The target is the tRNA threonylcarbamoyladenosine biosynthesis protein TsaE: MAVYETGSRAETAALGERLAKVLRSGSLVLFTGGLGAGKTAFCEGIARGLGCTDEVSSPTFAIVNVYRGPQPFAHFDMYRISTMEDLQATGFFDYLDDGAVVAAEWSENVAPLVAGEPAVHVDIAVLDEHRRRITIEGAQL

The starting binder is a nanobody: QLQLVESGGGLVQAGGSMRLSCAASRNTGRIIIGWHRQAPGKQRELVAKIYYGSTDYADSVKGRFTISRDNTKNTVYLQMNSLKVEDTAVYYCAAEGRALGNIYWGQGTQVTVSS

Here is the predicted structure of the unmutated complex.
């Protein structure tokens, strides 16, 4: 477990880029943290570190955004997902099994459904307007 | 990364039986696994595939070949009965990703059916 502090969106993204260097095909990243905490900014960093060229945005309406590159990256919003049937219907396991790096925002909603999957856990807590505390478990940067 | 290793090929008389194995480096219970074959001078063709409990077969092998899966061993099998000289080919195990469409190939195993 490692704890980081960031002072801007750019620093949060840079930490995501560092994490990407130890992610591999089929890696799963599970995010917790409230609205506006910086989960999407962190995912922007991951996509950049994986070499993805697509613009990263919150997948709230689409449920999943897939970013193309040498290592495909599937970015999920689990806010509205609560059953195994719904989780399976999103293609979550299909992306994971097909070698994407998978990130899930609002992962607490699916925590019991993915408990058997090895994962990196990233918690982002708001300290103030610009500062975040980021706790990473399951990877060493 | 998913790796597949085929085994069980060899020489067999026409009318005989043979079982091929495809060992996967990780659990493939949620992924499509298929057997393909490539005869000399021909293009590679799908022979059989399995996805969970659902199976599908090429017309040329229906009733003679059976695909099955043992998830406790991460292994998919192809049981080949009533073999014909025309079944002579290199047989490849393949995993087909549903989300991105990647295909993960093994190195193949030779099956030779003698008359």

The site on TsaE is acidic, with helical Asp94, Asp97 and Asp98 and a loop residue, Glu117. Pro72, Phe93 and Tyr95 add nonpolar surface. The nanobody approaches with CDR1 and CDR3, and its residues are numbered sequentially, not by an antibody scheme. All structures and binding outcomes here are computational estimates, and none has been measured.

## Mutant 1

Binder Gly97, in CDR3, only grazes target Asp98. What does p.Gly97His do?

Prediction: The mutant underperforms the starting design in silico. It has no reliable pose, so we can only infer that the ring crowds the loop.

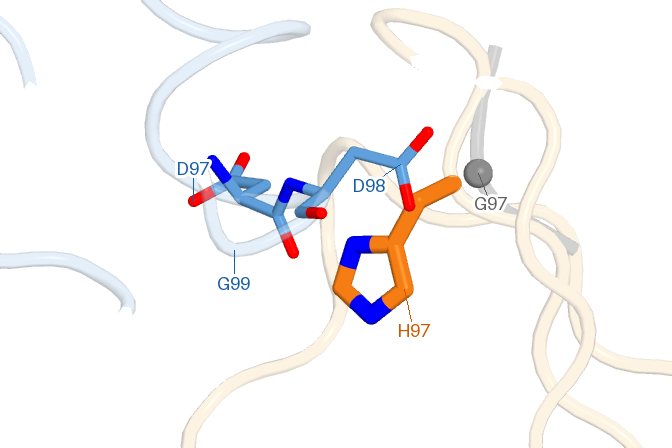
Change p.Gly97His overlaid on the parent's pose, with the old residue gray, the new orange and target Asp97, Asp98 and Gly99 blue. In every panel, a dashed line is a polar contact in that particular model; only those that persist from model to model count as bonds in the text.

## Mutant 2

How does an aliphatic side chain, p.Gly97Leu, fare at the same spot beside target Asp98?

Prediction: Computed binding goes down, again without a dependable pose. Two different chemistries lose, suggesting that this position needs glycine's small size or backbone freedom.

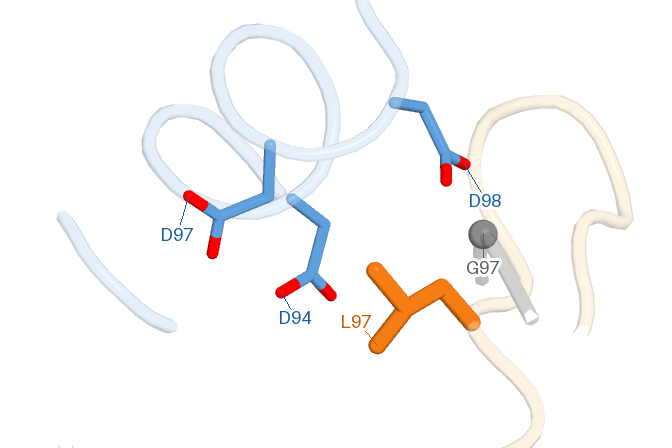
Change p.Gly97Leu with target Asp94, Asp97 and Asp98.

## Mutant 3

The backbone of binder Gly101, in CDR3, hydrogen-bonds to target Asp98. What follows from p.Gly101Pro?

Prediction: The change is predicted to destabilize the complex, and the binder's placement is uncertain. Proline has no amide hydrogen to donate and restricts the backbone, either of which could matter.

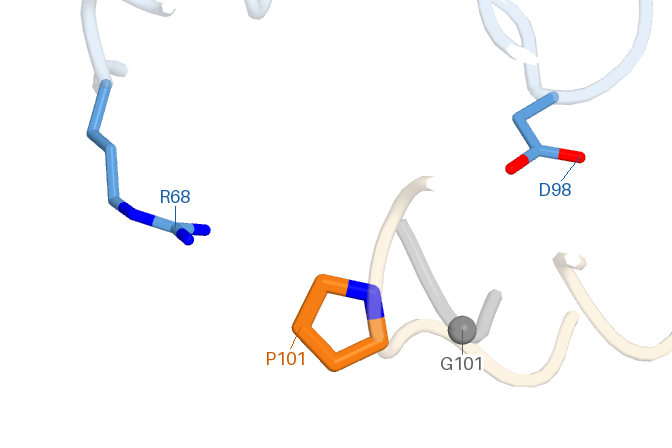
Change p.Gly101Pro with target Arg68 and Asp98.

## Mutant 4

What if p.Gly101Arg puts a positive charge where glycine bonds to target Asp98?

Prediction: This mutant also underperforms in silico, with no trustworthy pose. Arginine keeps the amide hydrogen, so a need for glycine's flexibility or size better explains both results.

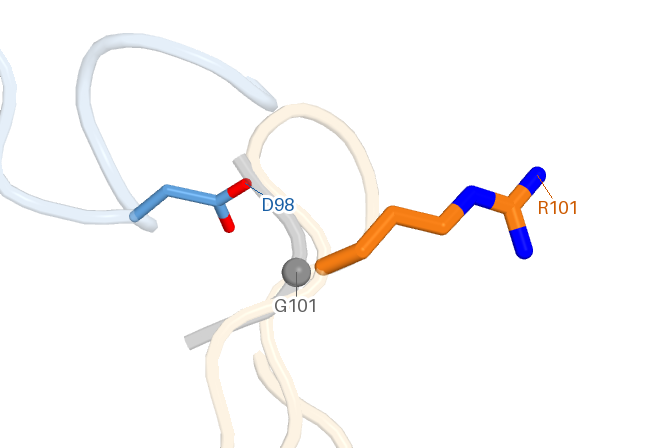
Change p.Gly101Arg with target Asp98.

## Mutant 5

Binder Arg98, in CDR3, forms a salt bridge with target Asp94. How does p.Arg98Tyr compare?

Prediction: Computed binding goes down, and the starting design remains the parent. Tyrosine's contacts cannot be assigned, but losing a positive charge beside an acidic surface is a likely cost.

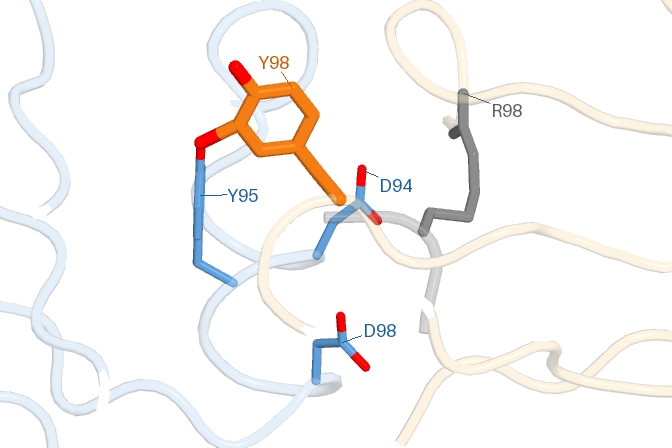
Change p.Arg98Tyr with target Asp94, Tyr95 and Asp98.

## Mutant 6

In CDR1, binder Ile31 just brushes target Asp97. What do you expect from p.Ile31Met?

Prediction: The mutant outperforms the parent in silico and replaces it. Met31 rests against target Asp97, probably because its longer, unbranched side chain reaches farther.

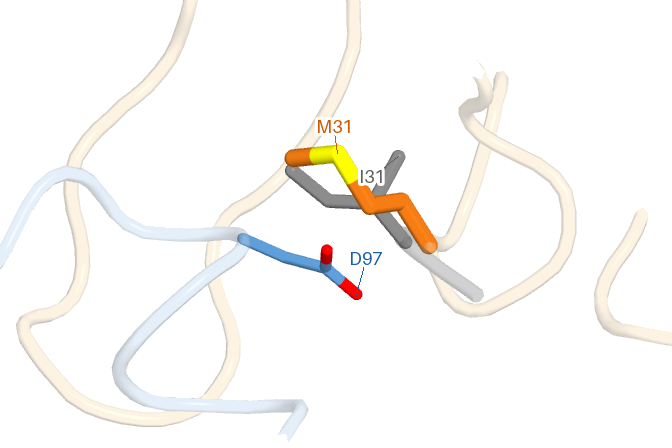
Change p.Ile31Met with target Asp97.

## Mutant 7

Next in CDR1, Ile32 makes no lasting contact with the target. Does p.Ile32Thr matter?

Prediction: Computed binding goes up, and the change is kept. Thr32 has no persistent contact either, and binder Leu100 loses its packing against target Ala100. The contacts do not explain the gain.

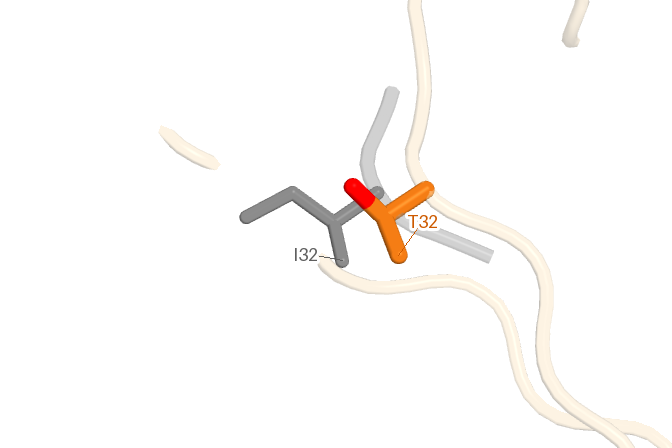
Change p.Ile32Thr, with no target residue close enough to draw.

## Mutant 8

Binder Asn102, in CDR3, lies against target Asp98 and hydrogen-bonds to it. What happens with p.Asn102Ser?

Prediction: Computed binding goes down sharply, so Asn102 stays. No convincing pose emerges. Serine can also donate a hydrogen bond, but may be too short to reach the aspartate.

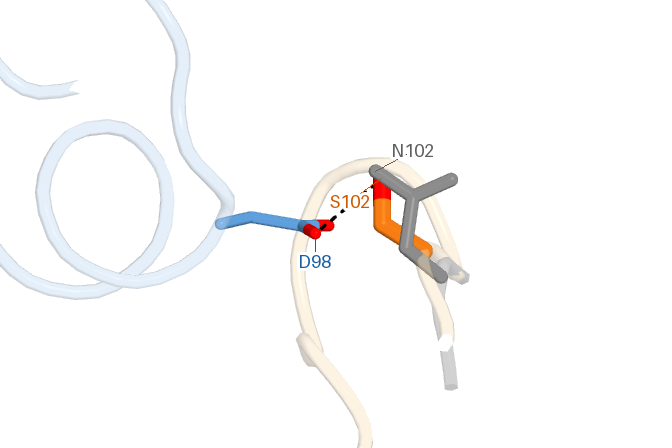
Change p.Asn102Ser with target Asp98.

## Mutant 9

In CDR3, Leu100 nestles against target Pro72, Tyr95 and Asp98, with a backbone hydrogen bond to Asp98. Binder Ile103 has no regular target partner. What does p.Leu100Tyr + p.Ile103Thr do?

Prediction: The pair is predicted to stabilize the complex, and both changes enter the parent. Tyr100 keeps leucine's contacts, while Thr103 gains none. The ring may cover the nonpolar patch better, but this mutant alone cannot apportion credit.

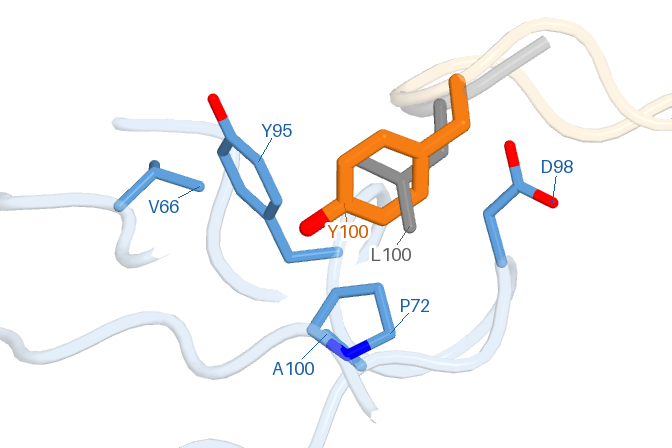
Change p.Leu100Tyr with target Val66, Pro72, Tyr95, Asp98 and Ala100.

## Mutant 10

Binder Ile33, in CDR1, does not consistently touch the target. What comes of trimming it by one carbon, p.Ile33Val?

Prediction: The mutant outperforms in silico and becomes the parent. Val33 also lacks a stable target contact, so any effect is presumably indirect, perhaps through the binder's own packing.

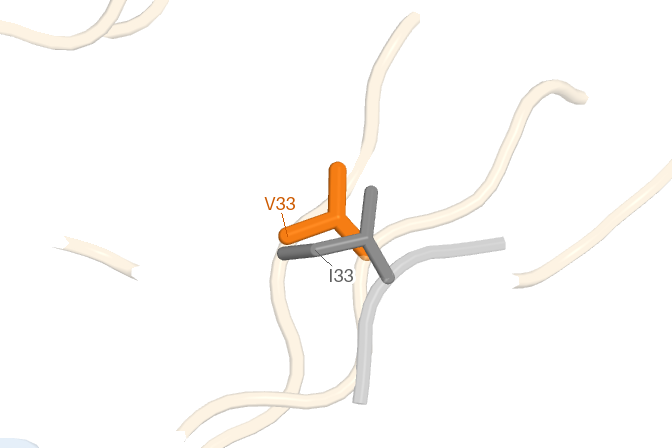
Change p.Ile33Val, with no target residue within drawing range.

## Mutant 11

Binder Tyr100 sits against target Pro72, Tyr95 and Asp98. What does the reversal p.Tyr100Leu do while Thr103 stays in the binder?

Prediction: Computed binding goes down, so Tyr100 is retained. Leucine has the same partners and backbone hydrogen bond. This isolates a benefit of tyrosine, plausibly a better fit against the target's proline and tyrosine rings.

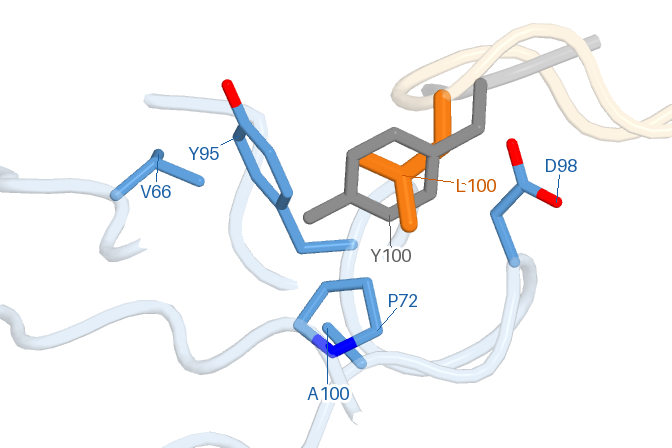
Change p.Tyr100Leu with target Val66, Pro72, Tyr95, Asp98 and Ala100.

## Mutant 12

Binder Arg98 leans on target Asp94 and pairs with its charge. How does another cation, p.Arg98Lys, compare?

Prediction: Lysine is predicted to stabilize the complex and is carried forward. The pose shifts, and Lys98 packs against target Gly91, Asp94 and Tyr95, with backbone hydrogen bonds to Asp94 and Asp98 instead of the salt bridge.

Binder Arg26 gains a salt bridge to target Asp98, and binder Tyr51, in CDR2, meets target Gln88 and hydrogen-bonds to its backbone. Binder Arg26, Arg30 and Met31 stop packing against target Asp97. The slimmer lysine may let the nanobody settle differently while still complementing the site's charge.

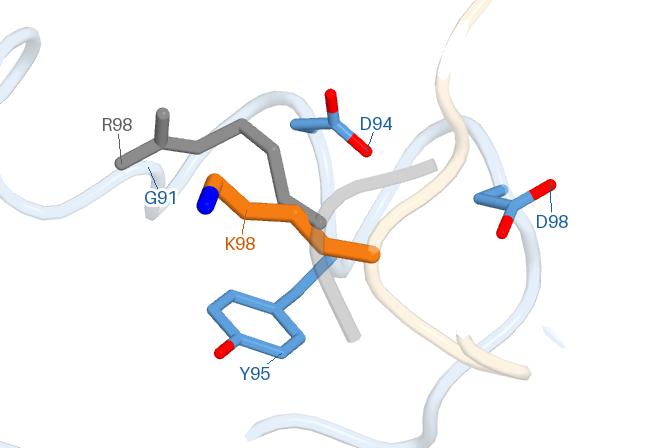
Change p.Arg98Lys, with the old binder overlaid on the new pose beside target Gly91, Asp94, Tyr95 and Asp98.

## Mutant 13

Binder Glu96, in CDR3, makes only glancing contact with target Asp94. What happens when p.Glu96Gln removes its negative charge?

Prediction: The mutant underperforms by a wide margin in silico and is dropped. Gln96 has no sustained target contact. Binder Arg30 and Met31 regain packing against target Asp97, but binder Tyr51 loses its packing against Gln88. Binder Lys98 loses its Gly91 contact and its backbone bond to Asp94. Charge repulsion alone would suggest a gain, so Glu96 may instead support the shifted arrangement from within the binder.

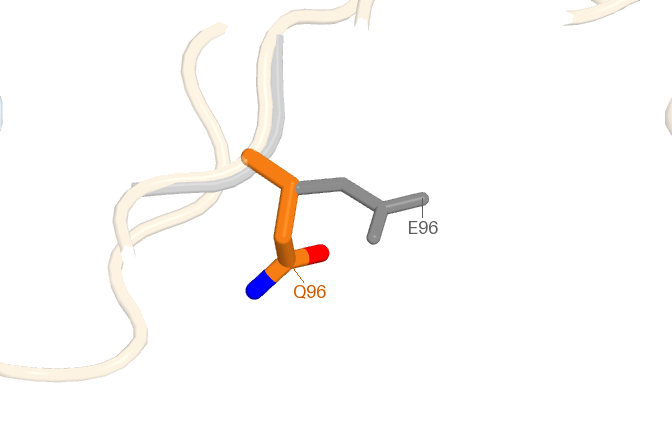
Change p.Glu96Gln, with the old binder overlaid on the new pose and no target residue near enough to draw.

## Mutant 14

In CDR1, Arg30 lies against target Phe93 and forms salt bridges with Asp97 and Glu117. In CDR3, Tyr104 touches and hydrogen-bonds to target Asp98. What do you expect from p.Arg30Tyr + p.Tyr104Glu?

Prediction: The pair is predicted to destabilize the complex greatly, and neither change is kept. The pose is unresolved. Removing a cation and adding an anion could each hurt at an acidic site, but their effects cannot be separated here.

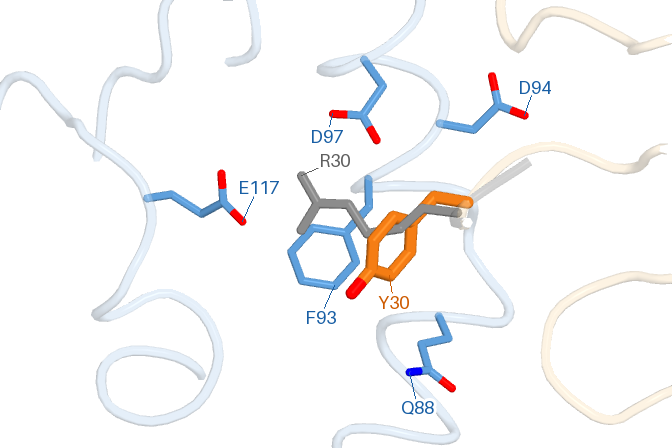
Change p.Arg30Tyr overlaid on the parent's pose, with target Gln88, Phe93, Asp94, Asp97 and Glu117.

## Mutant 15

Binder Arg30 meets both nonpolar Phe93 and acidic Asp97 and Glu117 on the target. How does the single change p.Arg30Ile fare?

Prediction: Computed binding goes down steeply, and the parent stands. No reliable pose is found. Isoleucine is shorter and cannot form salt bridges, suggesting that nonpolar bulk is no substitute for arginine's reach and charge.

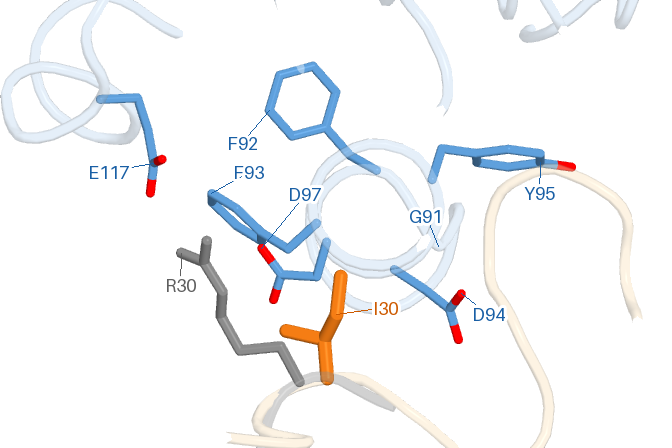
Change p.Arg30Ile overlaid on the parent's pose, with target residues including Phe93, Asp97 and Glu117.

## What does TsaE want from a binder?

The best design is Mutant 12, which far outperforms the start in silico and has a confidently predicted interface. It carries p.Ile31Met + p.Ile32Thr + p.Ile33Val + p.Arg98Lys + p.Leu100Tyr + p.Ile103Thr.

Its sequence is: QLQLVESGGGLVQAGGSMRLSCAASRNTGRMTVGWHRQAPGKQRELVAKIYYGSTDYADSVKGRFTISRDNTKNTVYLQMNSLKVEDTAVYYCAAEGKAYGNTYWGQGTQVTVSS

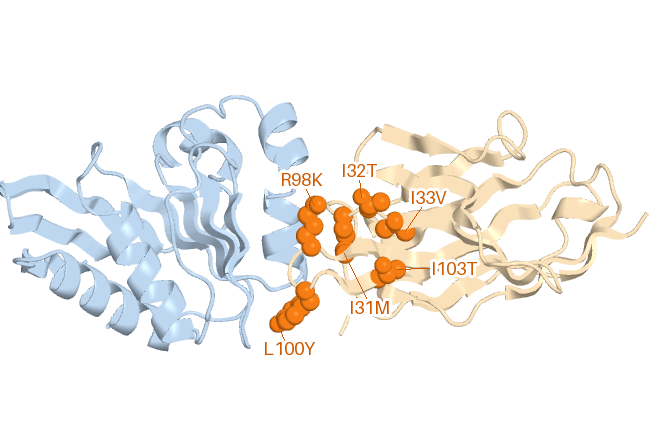
The final complex, with the target pale blue, the binder pale orange and side chains that differ from the start as orange spheres.

The predictions favor cations and hydrogen-bond donors facing the acidic patch. Binder Arg30 pairs with target Asp97 and Glu117, while target Asp98 engages binder Arg26, Tyr104 and the backbones of Lys98 and Ala99. At binder position 98, lysine is preferred over arginine, and arginine over tyrosine. Aromatic rings add packing, with binder Tyr100 against target Pro72 and binder Tyr51 and Tyr52 against target Gln88.

The predictions also favor Met31, Thr32 and Val33 in the binder, though the final contacts do not explain why, and Thr103 is never tested alone. They argue against enlarging Gly97 or Gly101, shortening Asn102 to serine, or removing the charge at positions 30, 96 or 98. The glycines and Asn102 are tested only before the pose shifts, so that advice is less certain for the final arrangement.